# Fitting a nanobody to a helical site on a HigA antidote protein

How can a binder cover oily side chains when charged ones lie right beside them? Burying nonpolar surface is usually favorable, but a glutamate cut off from water needs new hydrogen-bond partners. That is the problem posed by this largely helical site on the HigA family addiction module antidote protein from a Verrucomicrobiota bacterium.

Target sequence: MNPTASRIHPGIILRTEFFEPMAITQLAAAKATGIPQSRLSEILAGRRSITPDTAARLGRYFRVDPRNWLNLQVAFDLWKLEQASGRQLNRDVKPLVAA

Starting nanobody (VHH): QVQLVESGGRLVQTGGSLRLSCAASGDTFSINRMGWFRQAPGKEREFVAAITGLFDKRYYADSVAGRFTISRDNAKNTVALQMNSLKPEDTAIYYCAAAYVGRRLREYDYWGQGTQVTVSS

Backbone model:
Amino acid sequence: MNPTASRIHPGIILRTEFFEPMAITQLAAAKATGIPQSRLSEILAGRRSITPDTAARLGRYFRVDPRNWLNLQVAFDLWKLEQASGRQLNRDVKPLVAA
Amino acid sequence: QVQLVESGGRLVQTGGSLRLSCAASGDTFSINRMGWFRQAPGKEREFVAAITGLFDKRYYADSVAGRFTISRDNAKNTVALQMNSLKPEDTAIYYCAAAYVGRRLREYDYWGQGTQVTVSS
């Protein structure tokens, strides 16, 4: 995964790489995909996660593999978790010793 | 730091074809989108084409759509621009550019030095 991509909400990437360059309005995309416009707005603002259903709809609409959206979401979620709880996780969980 | 080196610019006749290449080196893992811009004498630099790494999306300026094709080889960190049906209006210095994730289509963080393409009538 591109290391700068893991720090950026996938909704921001969706906005800057698809909506803006293609001049697609949120209303038009919501109508075409069946994603509620309020949900799409929150995703594009970086406030709401992309779910498998949303990824599947966006994948059909933009003709891209829906797993790409989900991989970006997972990477962002893990980065966010690391920022919030990484030190605590290091204290709570030690690596398995192989020998 | 990313370095971009263009190659392939030369003199060609109207109706001819030419392939430009751009090699990226350095910290290329952070690069998402690569693209091509061009600048003719006395004109502003203009967008030609771009390809993203995350979604393999290709975008073209209206003036080159259907004639130019952008492609990318991630294993070699190169991007190419196949230019067909060349016209005198395509004469320009062609610049390779690269952008981090999250940049808008015409925003780029790194630029090459350019390669001259000249299309004779």

Residues are numbered sequentially along each chain, without an antibody numbering scheme. At the start, the binder's CDR1 loop meets the target's N-terminus and Glu17, CDR2 covers the region around target Phe18, and CDR3 reaches from target Ala5 to Pro21. Every structure and every effect on binding described here comes from computation, not experiment. Each design is made from, and compared with, the best one so far, called the baseline.

## 1. What does F29Q do in CDR1?

Prediction: With F29Q, computed binding goes up. The binder's Phe29 rests against target Pro3 and hydrogen-bonds to target Asn2 through the backbone, and Gln29 does both as well, so the contacts do not explain the gain. A polar amide may simply suit this edge of the interface better than an aromatic ring. The edit joins the baseline.

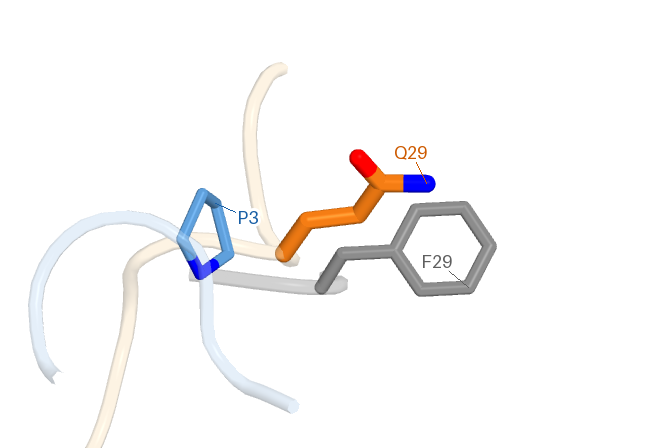
F29Q beside target Pro3, with the old side chain in gray, the new one in orange and the target in blue. Here and below, any dashes link polar atoms that lie close in one sampled model; some don't hold up in repeat predictions, and the text doesn't count them.

## 2. What follows from the extra hydroxyl of F55Y?

Prediction: F55Y makes predicted affinity fall sharply. In CDR2, Phe55 nestles among target Ile13, Phe18, Val64, Asn68, Trp69 and Leu72, whereas the tyrosine variant cannot be placed reliably on the target. This mostly nonpolar pocket probably lacks either the room or a partner for a hydroxyl. Phe55 stays.

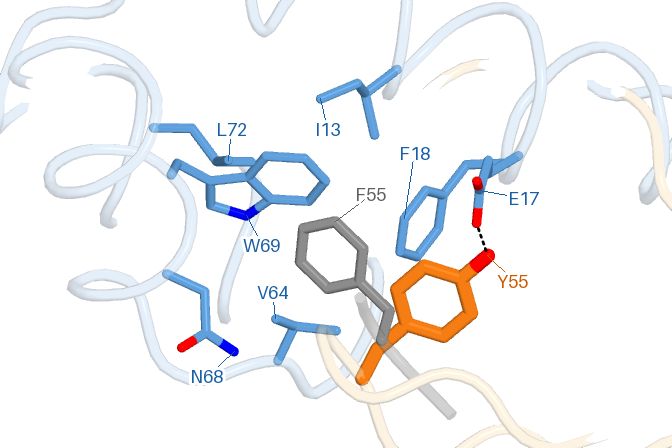
F55Y among target Ile13, Glu17, Phe18, Val64, Asn68, Trp69 and Leu72.

## 3. How does CDR3 respond to G102S?

Prediction: G102S is computed to be strongly unfavorable. The binder's Gly102 only grazes target Ile8 and Thr16, yet with serine there no dependable complex emerges. Glycine fits tight spaces and allows backbone angles that other residues resist, and either property could matter here. The baseline is unchanged.

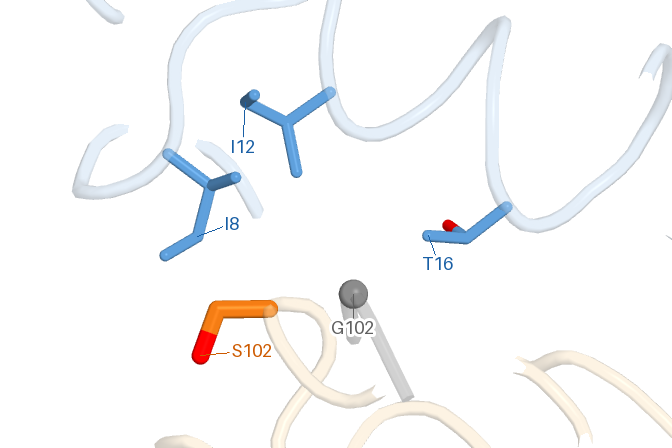
G102S near target Ile8, Ile12 and Thr16.

## 4. What happens when R104W trades a charge for a ring?

Prediction: R104W leaves computed binding about level. Arg104, in CDR3, forms a salt bridge with target Glu20, while tryptophan lies against target Arg15, Thr16 and Glu20. Elsewhere, binder Leu105 gains a backbone hydrogen bond to Glu20, and binder Gln29 loses its own to target Asn2. The gains and losses appear to cancel, and the edit is not kept.

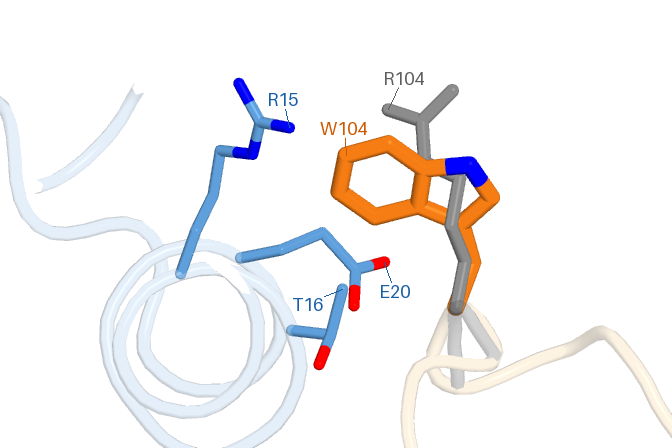
R104W alongside target Arg15, Thr16 and Glu20.

## 5. How does the smaller side chain of Y59V fare?

Prediction: The Y59V design is expected to be a weaker binder. Tyr59, in CDR2, hydrogen-bonds to the backbone of target Glu17 and touches target Pro21 and Met22. Valine keeps only the Pro21 contact.

New contacts appear from binder Arg33, Leu54 and Val101 to target Thr16, Glu17 and Asn2, respectively, but they seem not to make up for tyrosine's reach and hydroxyl. Tyr59 is retained.

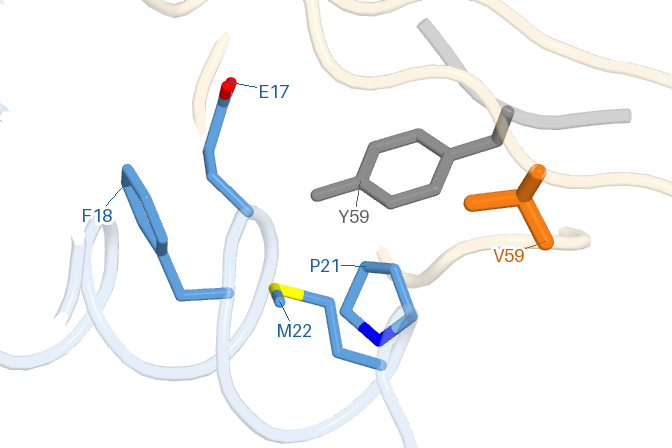
Y59V with target Glu17, Phe18, Pro21 and Met22.

## 6. What does L54D bring to CDR2?

Prediction: Computed binding goes down steeply with L54D. The binder's Leu54 covers target Ala5 and Ile13, and the aspartate variant has no trustworthy placement. A carboxylate is a poor match for those nonpolar side chains, and nearby target Glu17 may repel it too. Leucine remains.

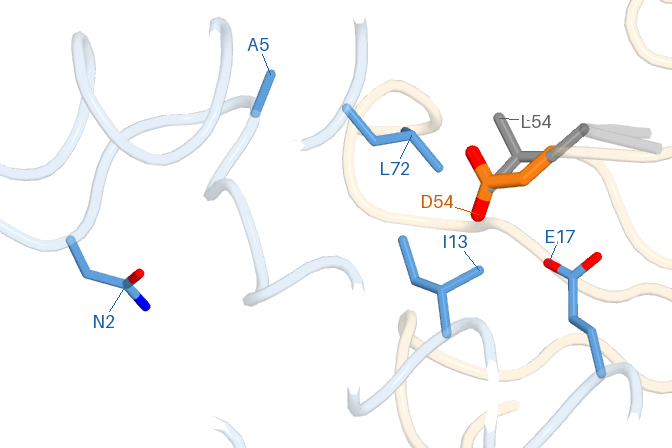
L54D near target Asn2, Ala5, Ile13, Glu17 and Leu72.

## 7. How does lysine compare with phenylalanine in F55K?

Prediction: The F55K design is expected to be a far weaker binder. Phe55 sits against target Phe18, Trp69 and their neighbors, but lysine yields no convincing bound arrangement. Although lysine has a hydrocarbon stem, it lacks a flat ring and would probably carry its charge into an oily pocket. The edit is dropped.

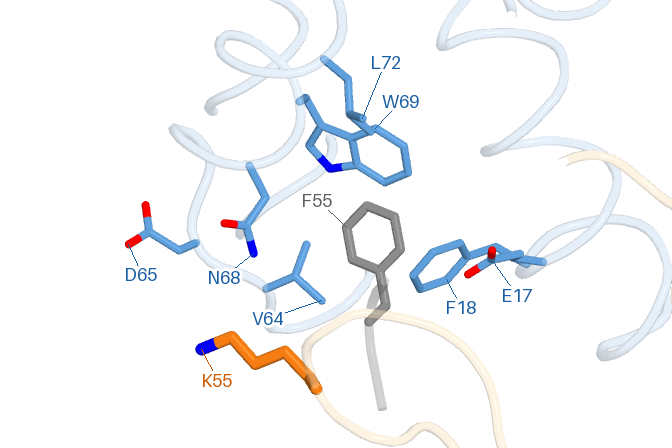
F55K laid onto the earlier design's pose, with target Glu17, Phe18, Val64, Asp65, Asn68, Trp69 and Leu72.

## 8. What comes of placing T52R next to a target glutamate?

Prediction: With T52R, predicted affinity falls a long way. Thr52, in CDR2, both touches and hydrogen-bonds to target Glu17. Arginine offers the complementary charge, yet the variant finds no reliable fit. The likely trouble is its length, in a space where a short side chain already reaches its partner. The baseline stands.

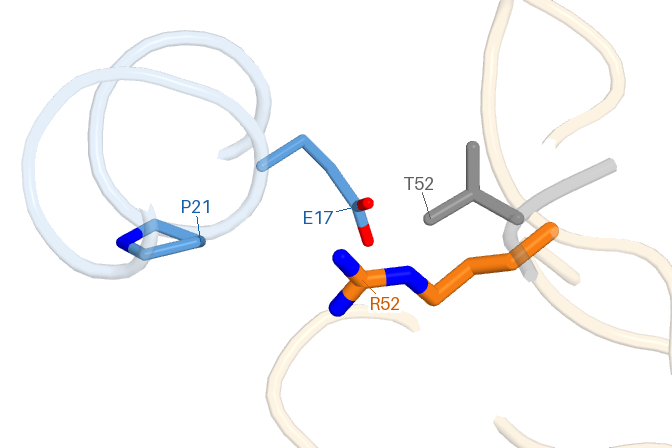
T52R beside target Glu17 and Pro21.

## 9. What is the effect of an acid in CDR3, with G102D?

Prediction: G102D is computed to be highly unfavorable. The light contact of binder Gly102 with target Ile8 and Thr16 gives way to a complex too uncertain to interpret. Charge may add a penalty, but neutral serine also fares badly, which points toward crowding or loop shape. Glycine is kept.

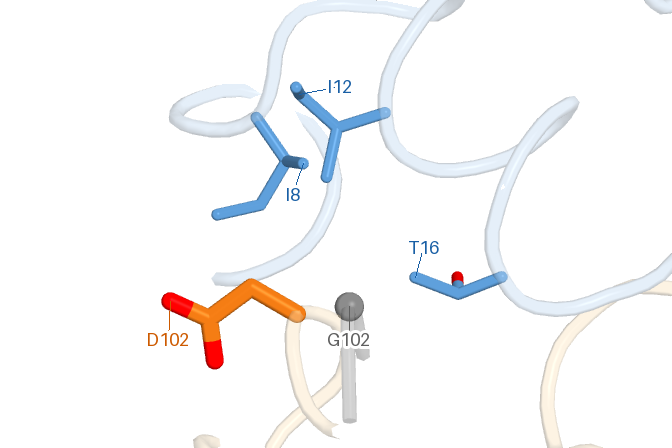
G102D with target Ile8, Ile12 and Thr16.

## 10. Where does the branched side chain of G102T lead?

Prediction: G102T sends computed binding far down. Threonine's methyl group could in principle meet target Ile8, which binder Gly102 hardly reaches, but no credible binding mode results. Serine, aspartate and threonine all add a beta carbon, and that shared feature may be what the loop cannot accommodate. The baseline keeps Gly102.

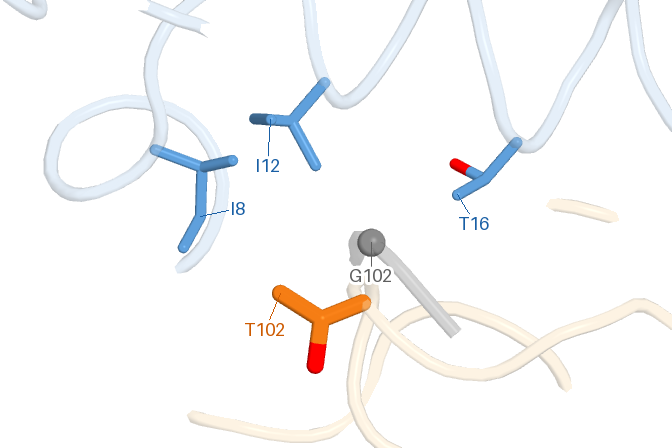
G102T facing target Ile8, Ile12 and Thr16.

## 11. What happens when R104L trades a charge for an aliphatic group?

Prediction: Predicted affinity rises with R104L. The salt bridge from binder Arg104 to target Glu20 is replaced by leucine resting against that glutamate. Binder Arg33 also gains a hydrogen bond to the backbone of target Thr16, and binder Leu105 gains a backbone hydrogen bond to Glu20.

The salt bridge may be worth little, since Arg104 lies near the like charge of target Arg15 in the starting design. Tryptophan also removes the charge, however, with no net gain, so leucine's smaller size plausibly helps the neighboring residues settle. Leu104 is carried forward.

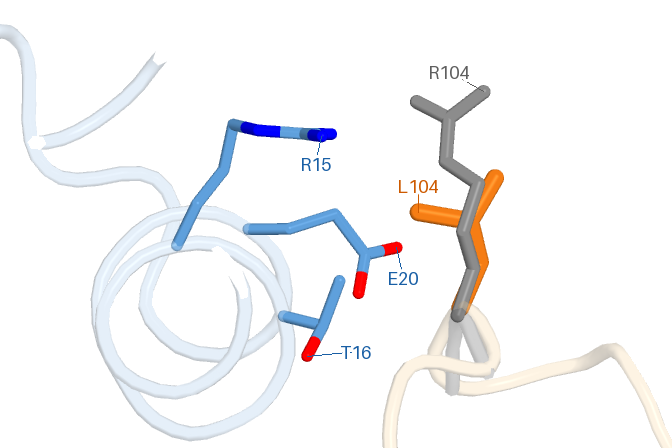
R104L next to target Arg15, Thr16 and Glu20.

## 12. What does removing a methyl group with T52S change?

Prediction: T52S is computed to be favorable. The binder's Ser52 keeps the hydrogen bond to target Glu17 but gives up threonine's packing against it. Binder Arg33 now forms a salt bridge with Glu17, and binder Phe55 and Lys57 come into contact with it, while binder Tyr59 loses touch with target Met22.

The smaller residue seems to let other side chains gather around the glutamate, a reading that also fits the poor result with bulky arginine. This design becomes the baseline.

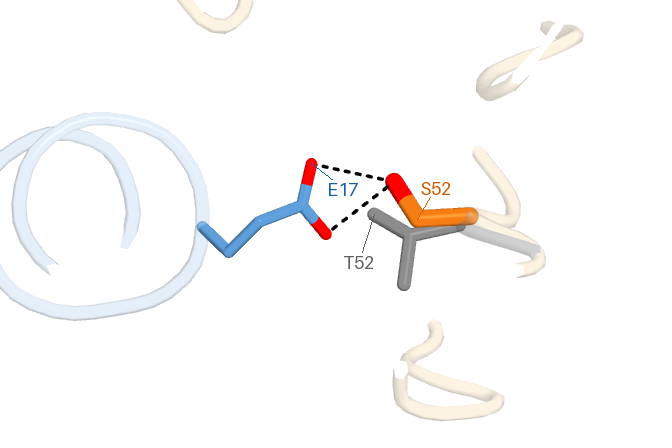
T52S beside target Glu17.

## 13. How does F55Y behave in the updated baseline?

Prediction: Once more, F55Y drives predicted affinity sharply down. Binder Phe55 now contacts target Glu17 along with Phe18, Val64, Asn68, Trp69 and Leu72, and the tyrosine version again has no well-defined position on the target. The edits at binder positions 52 and 104 apparently do nothing to make a hydroxyl welcome. Phenylalanine stays.

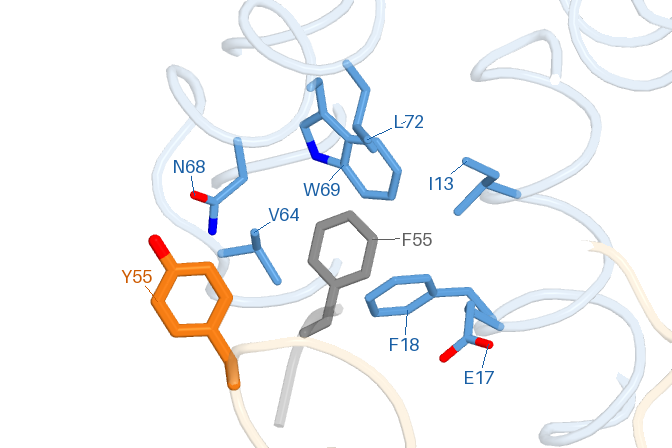
F55Y laid onto the earlier design's pose, among target Ile13, Glu17, Phe18, Val64, Asn68, Trp69 and Leu72.

## 14. What if F55G removes the side chain?

Prediction: F55G gives what is expected to be a much weaker binder. Glycine has nothing to put where binder Phe55 meets target Phe18, Val64, Trp69 and Leu72, and the modelled complex becomes unreliable. Taken with tyrosine and lysine, this suggests that the pocket needs to be filled, and with something nonpolar. The edit is set aside.

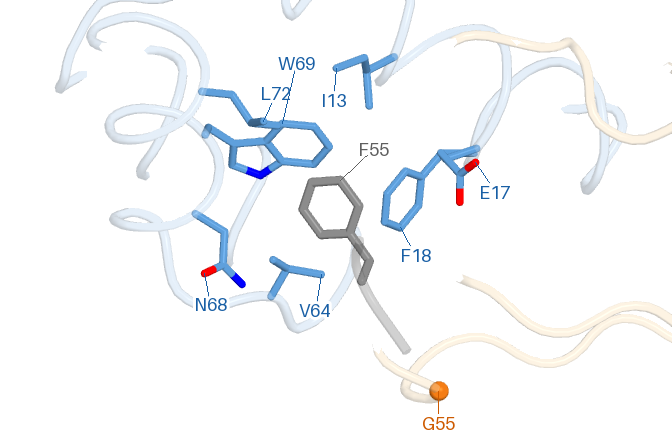
F55G laid onto the earlier design's pose, with target Ile13, Glu17, Phe18, Val64, Asn68, Trp69 and Leu72.

## 15. What does shifting a branch point with L105I do?

Prediction: Predicted affinity is essentially unchanged by L105I. In CDR3, both residues make the backbone hydrogen bond to target Glu20 and lean on target Pro21. Isoleucine also packs against Glu20, to no evident benefit, so either aliphatic shape seems to serve. The baseline retains Leu105.

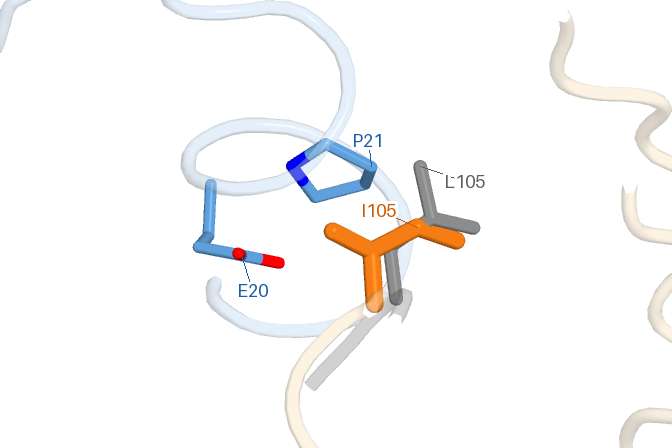
L105I against target Glu20 and Pro21.

## 16. How does CDR1 respond to R33G?

Prediction: Computed binding goes down heavily with R33G. Binder Arg33 hydrogen-bonds to the backbone of target Thr16 and pairs with the charge of target Glu17. Glycine can supply neither side-chain interaction, and the variant cannot be positioned with any certainty. The loss of those polar partners is a likely cause, though a looser loop could contribute. Arg33 remains.

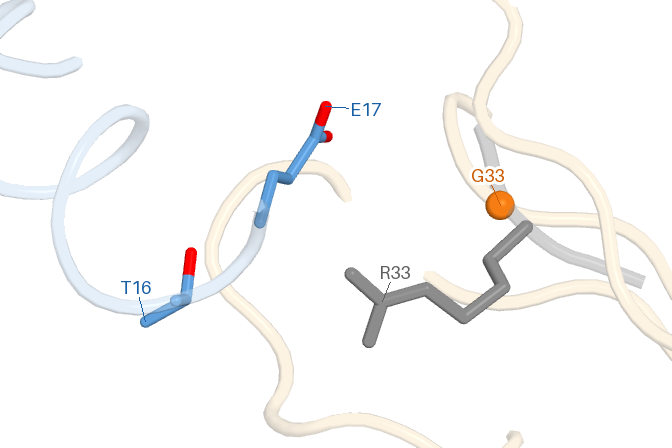
R33G near target Thr16 and Glu17.

## 17. What does I31R do near the target's N-terminus?

Prediction: I31R is computed to be very unfavorable. Binder Ile31 makes a backbone hydrogen bond to target Asn2, whereas arginine merely brushes target Ala5. Its CDR1 neighbors lose hydrogen bonds too: Ser30 to target Asn2, Asn32 to target Glu17, and Arg33 to the backbone of target Thr16.

Binder Phe55, Lys57 and Tyr100 pick up contacts with target Ile13, Met22 and Asn2, respectively, without offsetting the loss. Isoleucine may help hold the whole loop in position, and it stays.

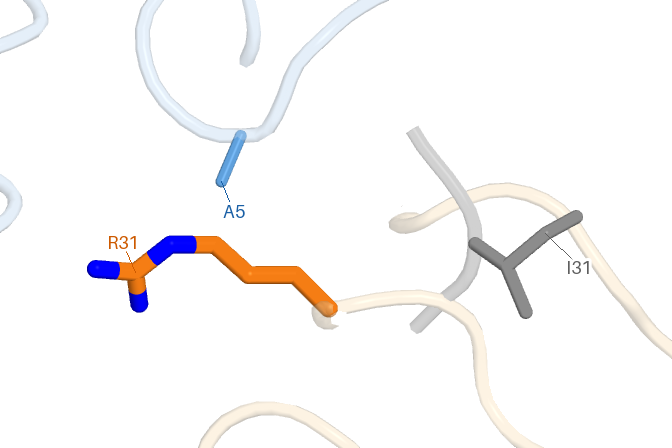
I31R near target Ala5, with the old binder laid onto the new pose.

## 18. How do the two isomers compare in L54I?

Prediction: With L54I, computed binding holds roughly steady. Binder Leu54 touches target Ala5 and Ile13, while isoleucine keeps Ile13 and exchanges Ala5 for target Glu17. Set beside the aspartate result, this suggests that nonpolar character matters more here than exact branching. The edit is not adopted.

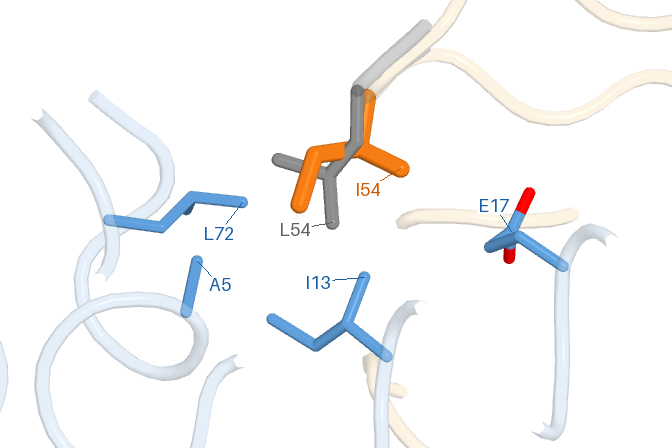
L54I with target Ala5, Ile13, Glu17 and Leu72.

## What this target wants from a binder

The best design overall is design 12, which carries F29Q+T52S+R104L. It is expected to be a far stronger binder than the starting nanobody, and its interface is modelled with confidence.

Final sequence: QVQLVESGGRLVQTGGSLRLSCAASGDTQSINRMGWFRQAPGKEREFVAAISGLFDKRYYADSVAGRFTISRDNAKNTVALQMNSLKPEDTAIYYCAAAYVGRLLREYDYWGQGTQVTVSS

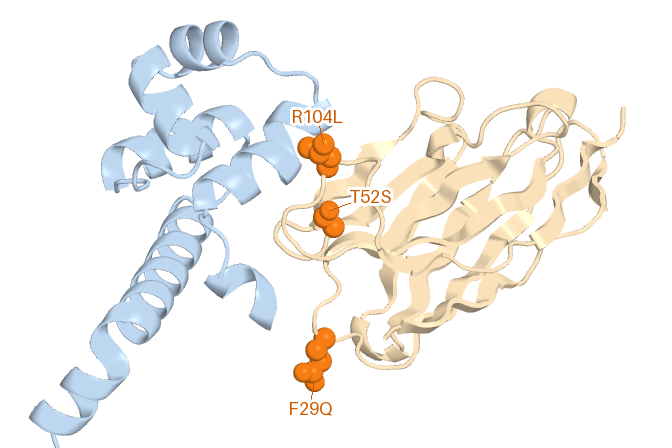
The whole final complex, with the target in pale blue, the binder in pale orange and the side chains of F29Q+T52S+R104L as orange spheres.

The predictions favor a nonpolar anchor, with binder Phe55 in the pocket lined by target Phe18, Val64, Asn68, Trp69 and Leu72. Beside it, leucine or isoleucine at binder position 54 covers target Ile13. Binder Val101 also lies on target Ala5, Ile8 and Ile13, although no edit tests it.

Around target Glu17, they favor a set of polar partners on the binder: Asn32, a positively charged Arg33, a small Ser52, and Tyr59, whose ring also reaches target Pro21. Toward the edges, they prefer Gln29 to phenylalanine, Ile31 in the stretch of CDR1 that meets target Asn2, and Gly102 in CDR3. Leucine at binder position 104 and either leucine or isoleucine at 105 suit target Glu20 and Pro21.

The predictions argue against a hydroxyl, a charge or an empty space at binder position 55, an acid at 54, arginine at 31 or 52, trimming Arg33 or Tyr59, and every side chain tried at 102. At this site, an opposite charge appears to help only where it fits, and the computed gains come from modest edits around an intact nonpolar core.